# Changes to an antibody Fv against a rubrerythrin domain protein

The target is a rubrerythrin diiron-binding domain-containing protein from Thermotogota.

Target sequence: MIGPRDLLNIALRIESTGYSYYKNLTEKTEGETKALFERLAEQERDHSRKFKEILEKYEQDLNPSDEVLGYLEALAEISIFPKLEETPPDDLREAVRRAIEVEKDSIVFYSEILSYVPEKEPVQTIIDEEKKHLRDLLRLEV

Starting Fv, with the heavy chain (HC) and light chain (LC) each numbered sequentially: VH: QITLKESGPTLVKPTQTLTLTCTVSGFSLTSYKVNWIRQPPGKALEWLGVISRGGSTYYNAAFMSRLTITKDNSKNQVVLTMNNMDPVDTATYYCARNERFIPGNLFDYWGQGTLVTVSS VL: DIQMTQSPSSLSASVGDRVTITCKASQDILINLAWYQQKPGKAPKLLIYDASFRFTGVPDRFSGSGYGTDFTFTISSLQPEDIATYFCQQHFSPSATFGQGTKLEIK

Structure prediction before any mutation:
């Protein structure tokens, strides 16, 4: 059974995987595309630090309902974890499509936990940055 | 109570195939990944591979040509098969549960281990 | 593979001493570092994950810190039951790798 701590650990997993993913894309690309992936990687690194801080400070204060926990567990099991566990595509176009899917999932997941954290602004900032990631990826020509 | 227990032969001849069974209790194999890790005498731990909740496997590249991990969810068993054993494969073999939500492979509960000796 | 290098390889200390062990990763692993205790003849036990979080039931004297490539494990006041080998493990990559370990003895 999933607990409140697990929600923040899932967020850390999403962000750590994203950092590794964008760093790898940076090594395979040039110019403005490389610069984008470097920026995305650094922001994922920063988000990982922020979620860790929230977990350290507020773990005991999280109290989502069993219904919400069950929904978020199902979202993670069915949609998020399979994408995080798959081997990253070698093809850049496919790799970008996968990143777009993960950015959408992260926005949904983080939006749901926003209601349960005592300090909402750090999580809202991360959500806004993930939305910008999504826009930048959708504009990318590959 | 969460437990894992390794069982199988303790002595194997060179070139033979090793089969070890990890029997788990206190959690479901449909909810947690299980890993195999070994420790040669006096040496560092070596991760061998993992079987996911859904049955997909991922292996350490150094061993993948000789290694198969399977499971039976209803029997609570995870099976390691390692072909073409050599004396350098002498080690204590552990199965370990992967923490469910923390990034990467993190081993929250371990079996007691079983020493497998490979000698002629 | 991501190489993990521990220092020192062995250490002798007295009961009550503060003990520090370091671990260096060959690449940036963010906070994705764990510390394990392995007592003689026993399986490893998880102590610390995500660089600084204590696992369930781990005493407060055990702590961890670090980010990126350089990590530190500390026992604030050494107890007789802390005789063990301690090792780090990166949990950043699916292919887990371990430090070579630090053998801790009581003087």
């Amino acid at each position: 059974m999933i607990g409140p701590r697990d929600l923040l650990n899932i967020a850390l997993r999403i962000e750590s995987t994203g950092y590794s993913y964008y760093k790898n894309l940076t090594e395979k690309t040039e110019g403005e595309t490389k610069a984008l992936f470097e920026r995305l990687a650094e922001q994922e690194r920063d988000h990982s630090r922020k979620f860790k801080e929230i977990l350290e400070k507020y773990e005991q204060d999280l109290n989502p309902s069993d219904e919400v926990l069950g929904y978020l567990e199902a979202l993670a099991e069915i949609s998020i974890f399979p994408k995080l566990e798959e081997t990253p595509p070698d093809d850049l176009r496919e790799a970008v499509r996968r990143a777009i899917e993960v950015e959408k999932d992260s926005i949904v997941f983080y939006s749901e936990i926003l209601s349960y954290v005592p300090e909402k602004e750090p999580v809202q900032t991360i959500i806004d940055e993930e939305k910008k990631h999504l826009r930048d990826l959708l504009r990318l020509e590959v | 109570q969460i437990t894992l227990k390794e069982s199988g032969p303790t002595l194997v001849k060179p070139t033979q195939t090793l089969t070890l069974t990890c029997t788990v209790s206190g959690f479901s194999l449909t909810s947690y990944k299980v890993n195999w890790i070994r420790q040669p005498p006096g040496k560092a731990l070596e991760w061998l591979g993992v079987i996911s909740r859904g049955g997909s496997t991922y292996y350490n590249a150094a061993f993948m040509s000789r290694l198969t991990i399977t499971k039976d969810n209803s029997k609570n068993q995870v099976v390691l098969t390692m072909n073409n054993m050599d004396p350098v494969d002498t080690a204590t073999y552990y199965c370990a549960r992967n923490e469910r939500f923390i990034p990467g492979n993190l081993f929250d509960y371990w079996g007691q281990g079983t020493l497998v000796t490979v000698s002629s | 593979d991501i190489q993990m290098t521990q220092s020192p390889s062995s250490l002798s200390a007295s009961v009550g001493d503060r003990v520090t062990i370091t671990c260096k990763a060959s690449q940036d692993i963010l906070i994705n570092l764990a510390w394990y205790q392995q007592k003689p003849g026993k399986a490893p036990k998880l102590l610390i994950y995500d660089a600084s979080f204590r696992f369930t039931g781990v005493p407060d004297r055990f702590s961890g810190s670090g980010y990126g490539t350089d990590f530190t494990f500390t026992i604030s006041s050494l107890q007789p039951e802390d005789i063990a080998t301690y090792f780090c493990q990166q949990h950043f990559s699916p292919s887990a790798t371990f430090g070579q370990g630090t053998k801790l003895e009581i003087k």

Every structure and outcome here is a model's prediction, and none has been tested by experiment.

## CDR-H3 and the light-chain contacts

The first design makes the change HC I102V in CDR-H3, and predicted affinity increases sharply. Isoleucine rests against target N9, and valine, one carbon smaller, does the same. The shorter branched side chain may fit more easily against the target helix, but the contacts do not explain so large a gain. HC I102V is carried forward.

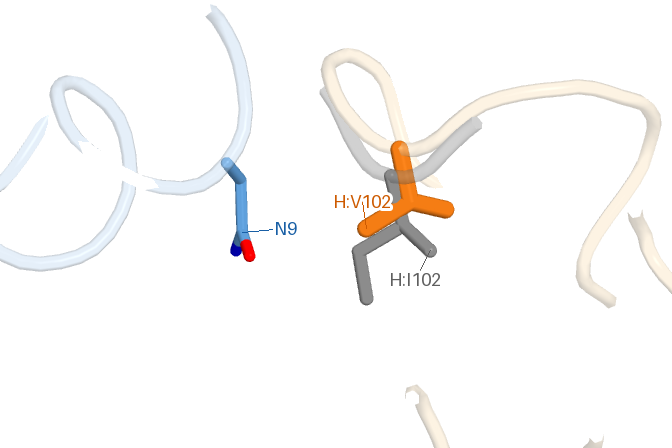
HC I102V beside target N9, with the old side chain in gray, the new one in orange and the target in blue. These views use one predicted model apiece and draw its polar contacts as dashes; the text counts only contacts that most of the models share.

The next design combines LC D28W in CDR-L1 with LC F92H in CDR-L3. By the model, it is far less likely to bind than the best design so far. Before the changes, LC D28 forms a salt bridge with target R45 and lies against target Y19, while LC F92 covers target Y19 and S20. Afterward, the model cannot place the antibody reliably. Losing the negative charge, adding a bulky indole or making the ring at LC 92 more polar could each be responsible. Neither change is kept.

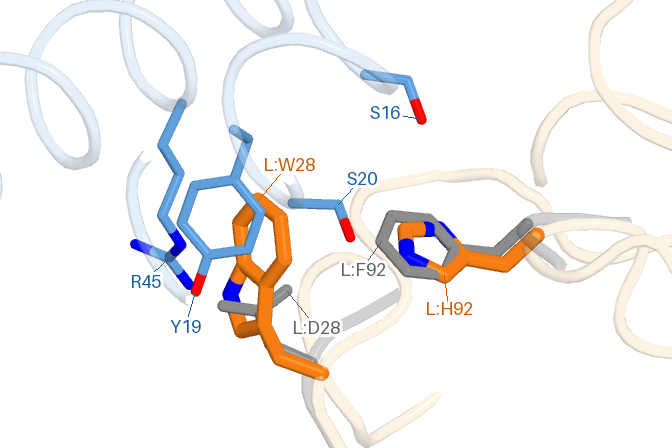
LC D28W and LC F92H laid onto the earlier pose, with target S16, Y19, S20 and R45.

With LC Y49M, in the framework just before CDR-L2, computed binding goes down steeply. The tyrosine both hydrogen bonds to target R5 and leans on it, whereas methionine only grazes target R5 and N9. Methionine has neither a hydroxyl nor a flat ring, so it is probably a poor partner for the arginine. LC Y49 stays.

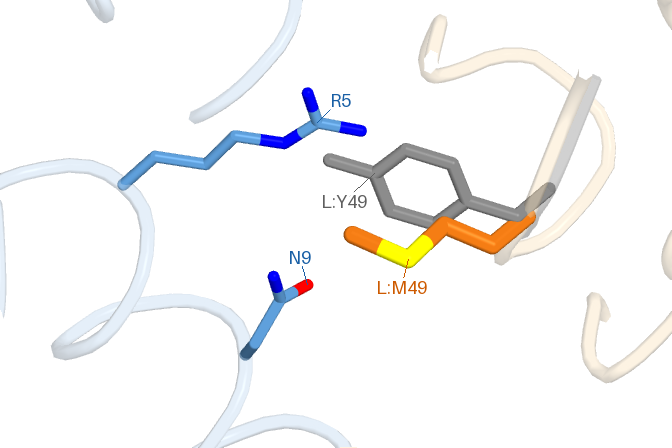
LC Y49M with target R5 and N9.

## CDR-H3 and CDR-L2

HC F101K, in CDR-H3, is computed to be strongly unfavorable. The phenylalanine sits among target I2, D6, I10, E73 and F81, where the isoleucines and the aromatic ring offer a nonpolar surface. Lysine instead lies along target E77 and forms a salt bridge with it, while its backbone hydrogen bonds to target R13.

The pose shifts as well. LC D50 gains a salt bridge to target R13, but HC R53 loses its bridge to target E77, and HC R100 loses its backbone hydrogen bond to target R13. The new polar contacts apparently cannot make up for these losses and for the missing ring. The change is dropped.

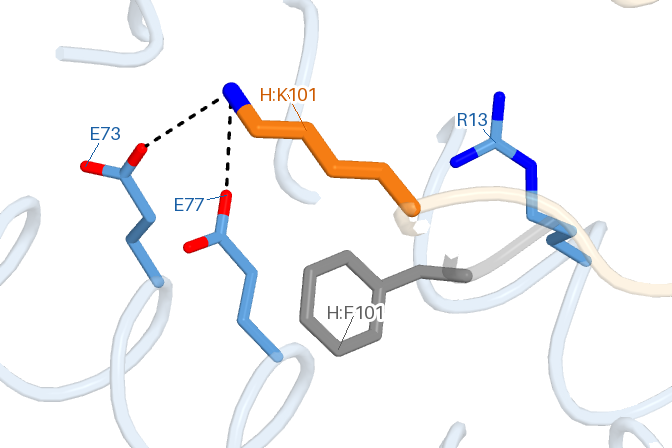
HC F101K with target R13, E73 and E77, the earlier binder laid onto this design's pose.

Predicted affinity increases with HC P103G, two residues along the same loop. Proline presses against target R13 and S16, while glycine keeps only a faint contact with R13, so added contact is not the explanation. Proline restricts the backbone and glycine frees it, which may let CDR-H3 settle with less strain. HC P103G joins HC I102V in the best design so far.

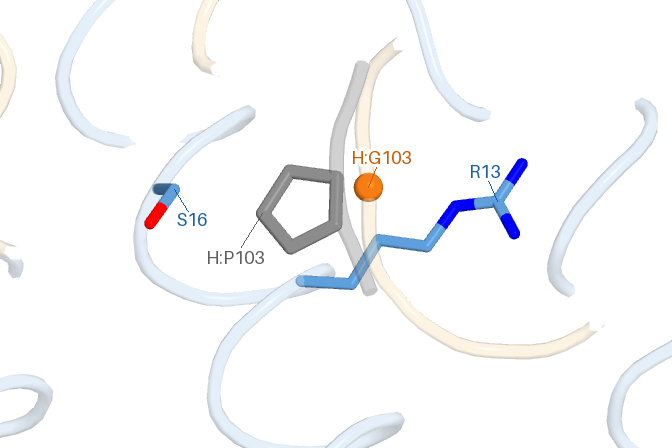
HC P103G with target R13 and S16.

In CDR-L2, LC A51Y makes the design less likely to bind, by the model. Alanine only just reaches target K52, whereas tyrosine lies against it and hydrogen bonds to target E56. The pose shifts, however, and the heavy chain's contacts change too. HC R53 trades its salt bridge with target E77 for one with target E85, and HC F101 leaves target I2 and picks up target A76 and E77. The larger side chain seems to gain local contacts at the expense of the fit elsewhere, and LC A51 is retained.

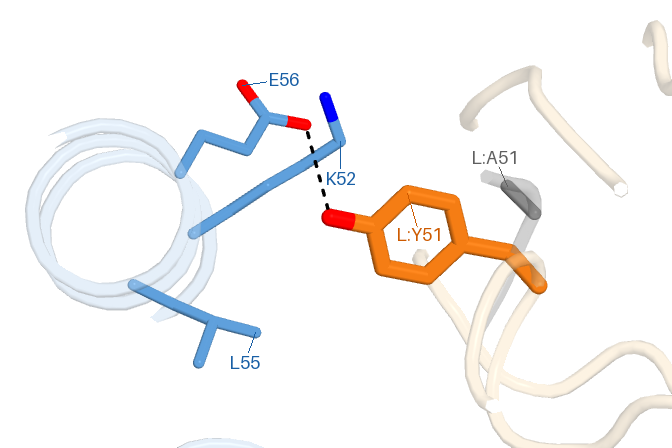
LC A51Y with target K52, L55 and E56.

Back in CDR-H3, HC F101S sends computed binding far down. In the best design so far, the ring contacts target I2, D6, I10 and F81. With serine, the model finds no dependable arrangement of the complex. A long charged side chain and a small polar one have now both done badly here, which suggests that this patch needs nonpolar bulk. The phenylalanine remains.

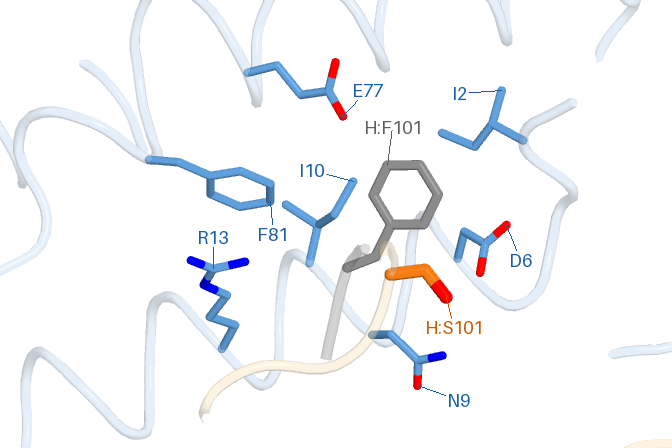
HC F101S laid onto the earlier pose, with target residues including I2, D6, I10 and F81.

## The light-chain loops near target Y19

A design with LC D28G in CDR-L1 has much lower predicted affinity. The aspartate touches target Y19 and pairs with target R45, but glycine makes no lasting contact, and the antibody adopts a different pose. Because this change comes alone, it points to the aspartate as an anchor, probably through its salt bridge, although a looser backbone may also contribute. It is not carried forward.

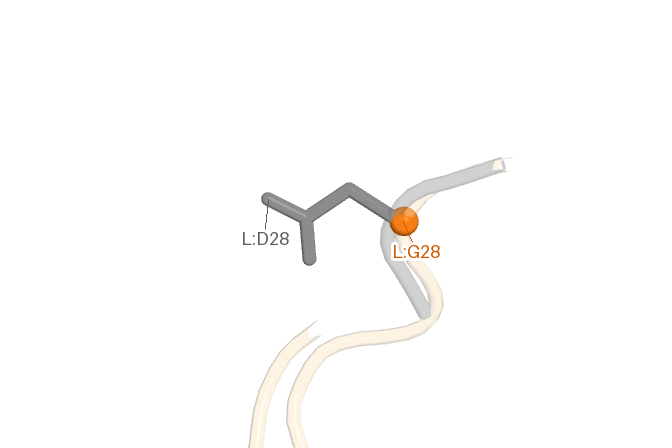
LC D28G, with the earlier binder laid onto this design's pose.

Computed binding goes down with LC F92W in CDR-L3. Phenylalanine lies on target Y19 and S20. The tryptophan design docks differently, with the indole against target V108 and S111 and hydrogen bonded to target E112. These contacts belong to another part of the target, so they do not add to the original site. The larger ring may fit poorly beside target Y19, and LC F92 is kept.

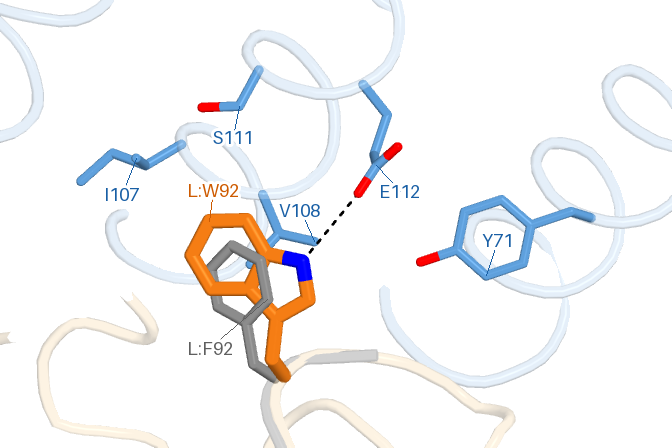
LC F92W with target Y71, I107, V108, S111 and E112, the earlier binder laid onto this design's pose.

## CDR-H3 at target E73 and E77

By the model, HC R100Y in CDR-H3 leaves the antibody much less likely to bind. The arginine forms salt bridges with target E73 and E77, which lie about a helical turn apart. With tyrosine, the position of the antibody becomes uncertain. Tyrosine is large and can donate a hydrogen bond, but it lacks the positive charge that these glutamates appear to need. The change is set aside.

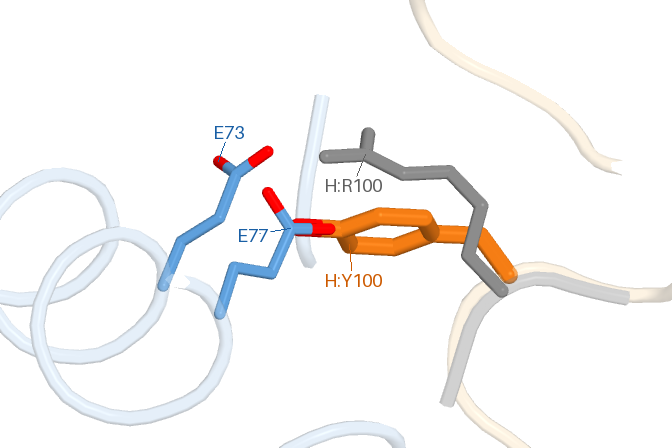
HC R100Y laid onto the earlier pose, with target E73 and E77.

At the same position, HC R100S is computed to be highly unfavorable. The bridges to target E73 and E77 disappear, serine has no consistent partner on the target, and the antibody sits in a different pose. Since a large and a small neutral residue both fare poorly, the likely requirement is arginine's charge, carried on a side chain long enough to reach the glutamates. HC R100 stays.

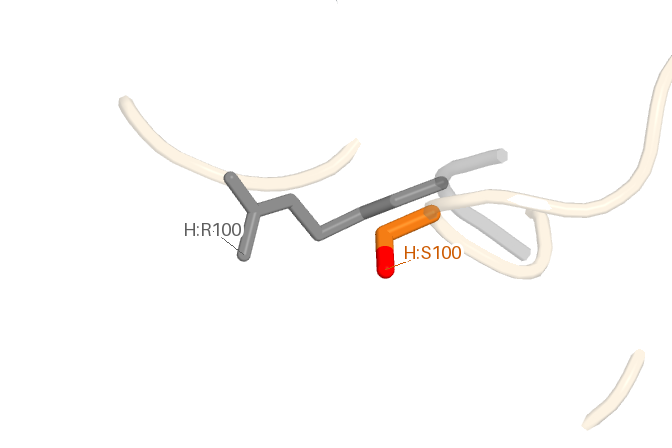
HC R100S, with the earlier binder laid onto this design's pose.

## The light-chain loops and framework

LC D28K and LC L30F come together in CDR-L1, and predicted affinity decreases greatly. In the best design so far, LC D28 pairs with target R45 and touches target Y19, while LC L30 nestles among target S16, Y19 and R45. The new design yields no trustworthy pose. Lysine would put a positive charge near the arginine, and phenylalanine may crowd the leucine's space. The result fits the other losses of LC D28, but it cannot show what LC L30F does alone. Both changes are dropped.

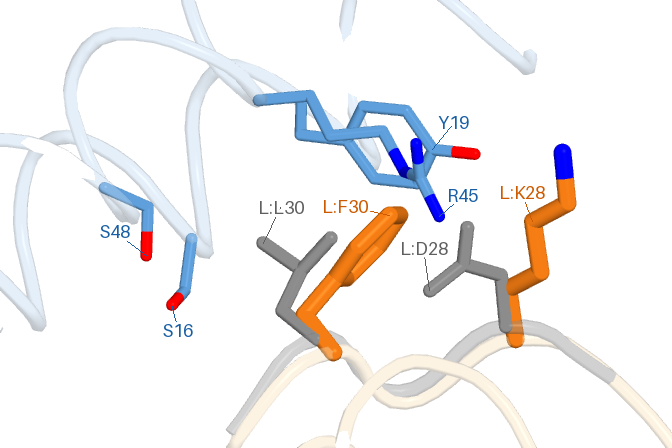
LC D28K and LC L30F laid onto the earlier pose, with target S16, Y19, R45 and S48.

Another design pairs LC I31L in CDR-L1 with LC P94V in CDR-L3, and computed binding goes up. Leucine keeps the contacts that isoleucine makes with target L12 and K52. LC P94 has no regular contact with the target, but valine hydrogen bonds through its backbone to E86, in a target loop, and neighboring LC S93 gains a hydrogen bond to the same glutamate.

Unlike proline, valine has a backbone NH to offer a carboxylate. That is a plausible source of the gain, though neither change is tested alone and the leucine may also fit better. Both enter the best design so far.

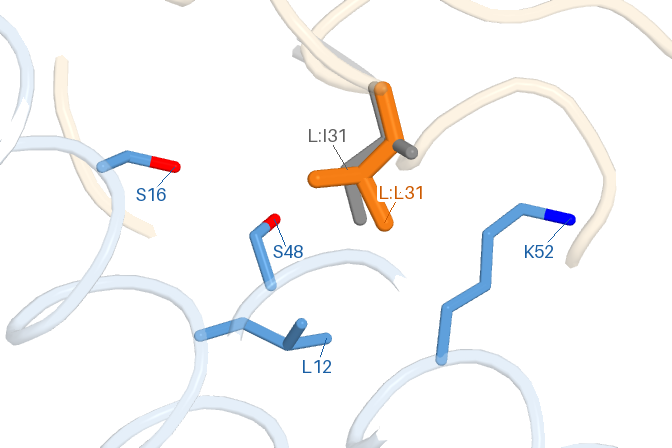
LC I31L with target L12, S16, S48 and K52.

The combination of LC Y49D in the framework and LC R54E in CDR-L2 is computed to be very unfavorable. Beforehand, both positions hydrogen bond to target R5, LC R54 through its backbone. Acidic residues might seem suited to that arginine, yet LC D49 forms its salt bridge with target R13 instead, and LC E54 only brushes R5.

The heavy chain's contacts also rearrange. HC F101 picks up target A76 and E77, HC V102 meets target R13, and HC R53 loses its salt bridge to target E77. Like charges move apart, HC K33 from target R13 and HC E99 from target D6, but that relief apparently does not offset the lost bonds. The cost cannot be divided between the two changes, and neither is kept.

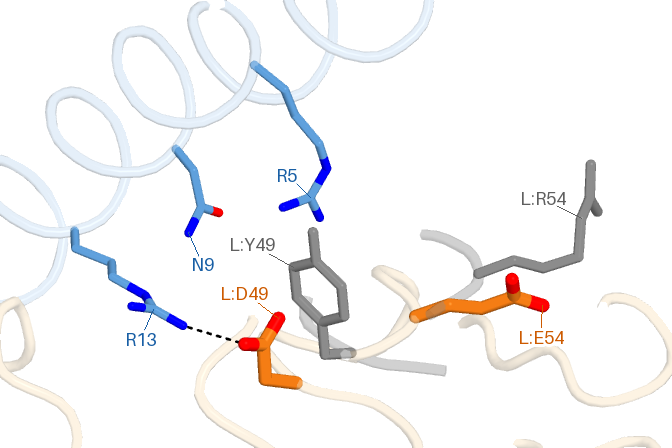
LC Y49D and LC R54E with target R5, N9 and R13.

## The whole interface

The best design overall carries HC I102V, HC P103G, LC I31L and LC P94V. Its predicted affinity is far higher than that of the starting design, and the model is confident of its interface.

Final sequence: VH: QITLKESGPTLVKPTQTLTLTCTVSGFSLTSYKVNWIRQPPGKALEWLGVISRGGSTYYNAAFMSRLTITKDNSKNQVVLTMNNMDPVDTATYYCARNERFVGGNLFDYWGQGTLVTVSS VL: DIQMTQSPSSLSASVGDRVTITCKASQDILLNLAWYQQKPGKAPKLLIYDASFRFTGVPDRFSGSGYGTDFTFTISSLQPEDIATYFCQQHFSVSATFGQGTKLEIK

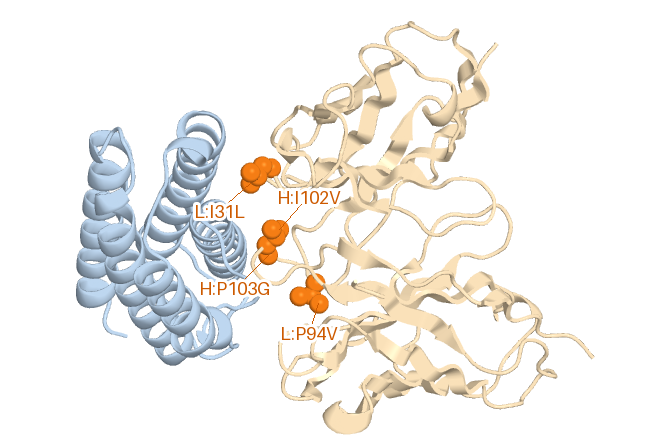
The final complex, with the target in pale blue, the binder in pale orange and the side chains that differ from the start as orange spheres.

The predictions favor a binder that meets this largely helical site with both matching charges and aromatic rings. They favor arginine at HC 100 for target E73 and E77, and aspartate at LC 28 for target R45. Phenylalanine is preferred at HC 101, against target I2, I10 and F81, and at LC 92, against target Y19 and S20. Tyrosine at LC 49 supplies a hydrogen bond to target R5.

Around these anchors, the model favors modest changes: valine at HC 102 beside target N9, glycine at HC 103, and leucine at LC 31 together with valine at LC 94, whose backbone can bond to target E86. It disfavors removing or reversing the anchoring charges, putting polar side chains at HC 101, giving up the tyrosine at LC 49, and adding aromatic bulk at LC 51 or LC 92. In these predictions, a new salt bridge or hydrogen bond does not pay when it comes with a displaced pose or the loss of established contacts, such as the bridge from HC R53 to target E77.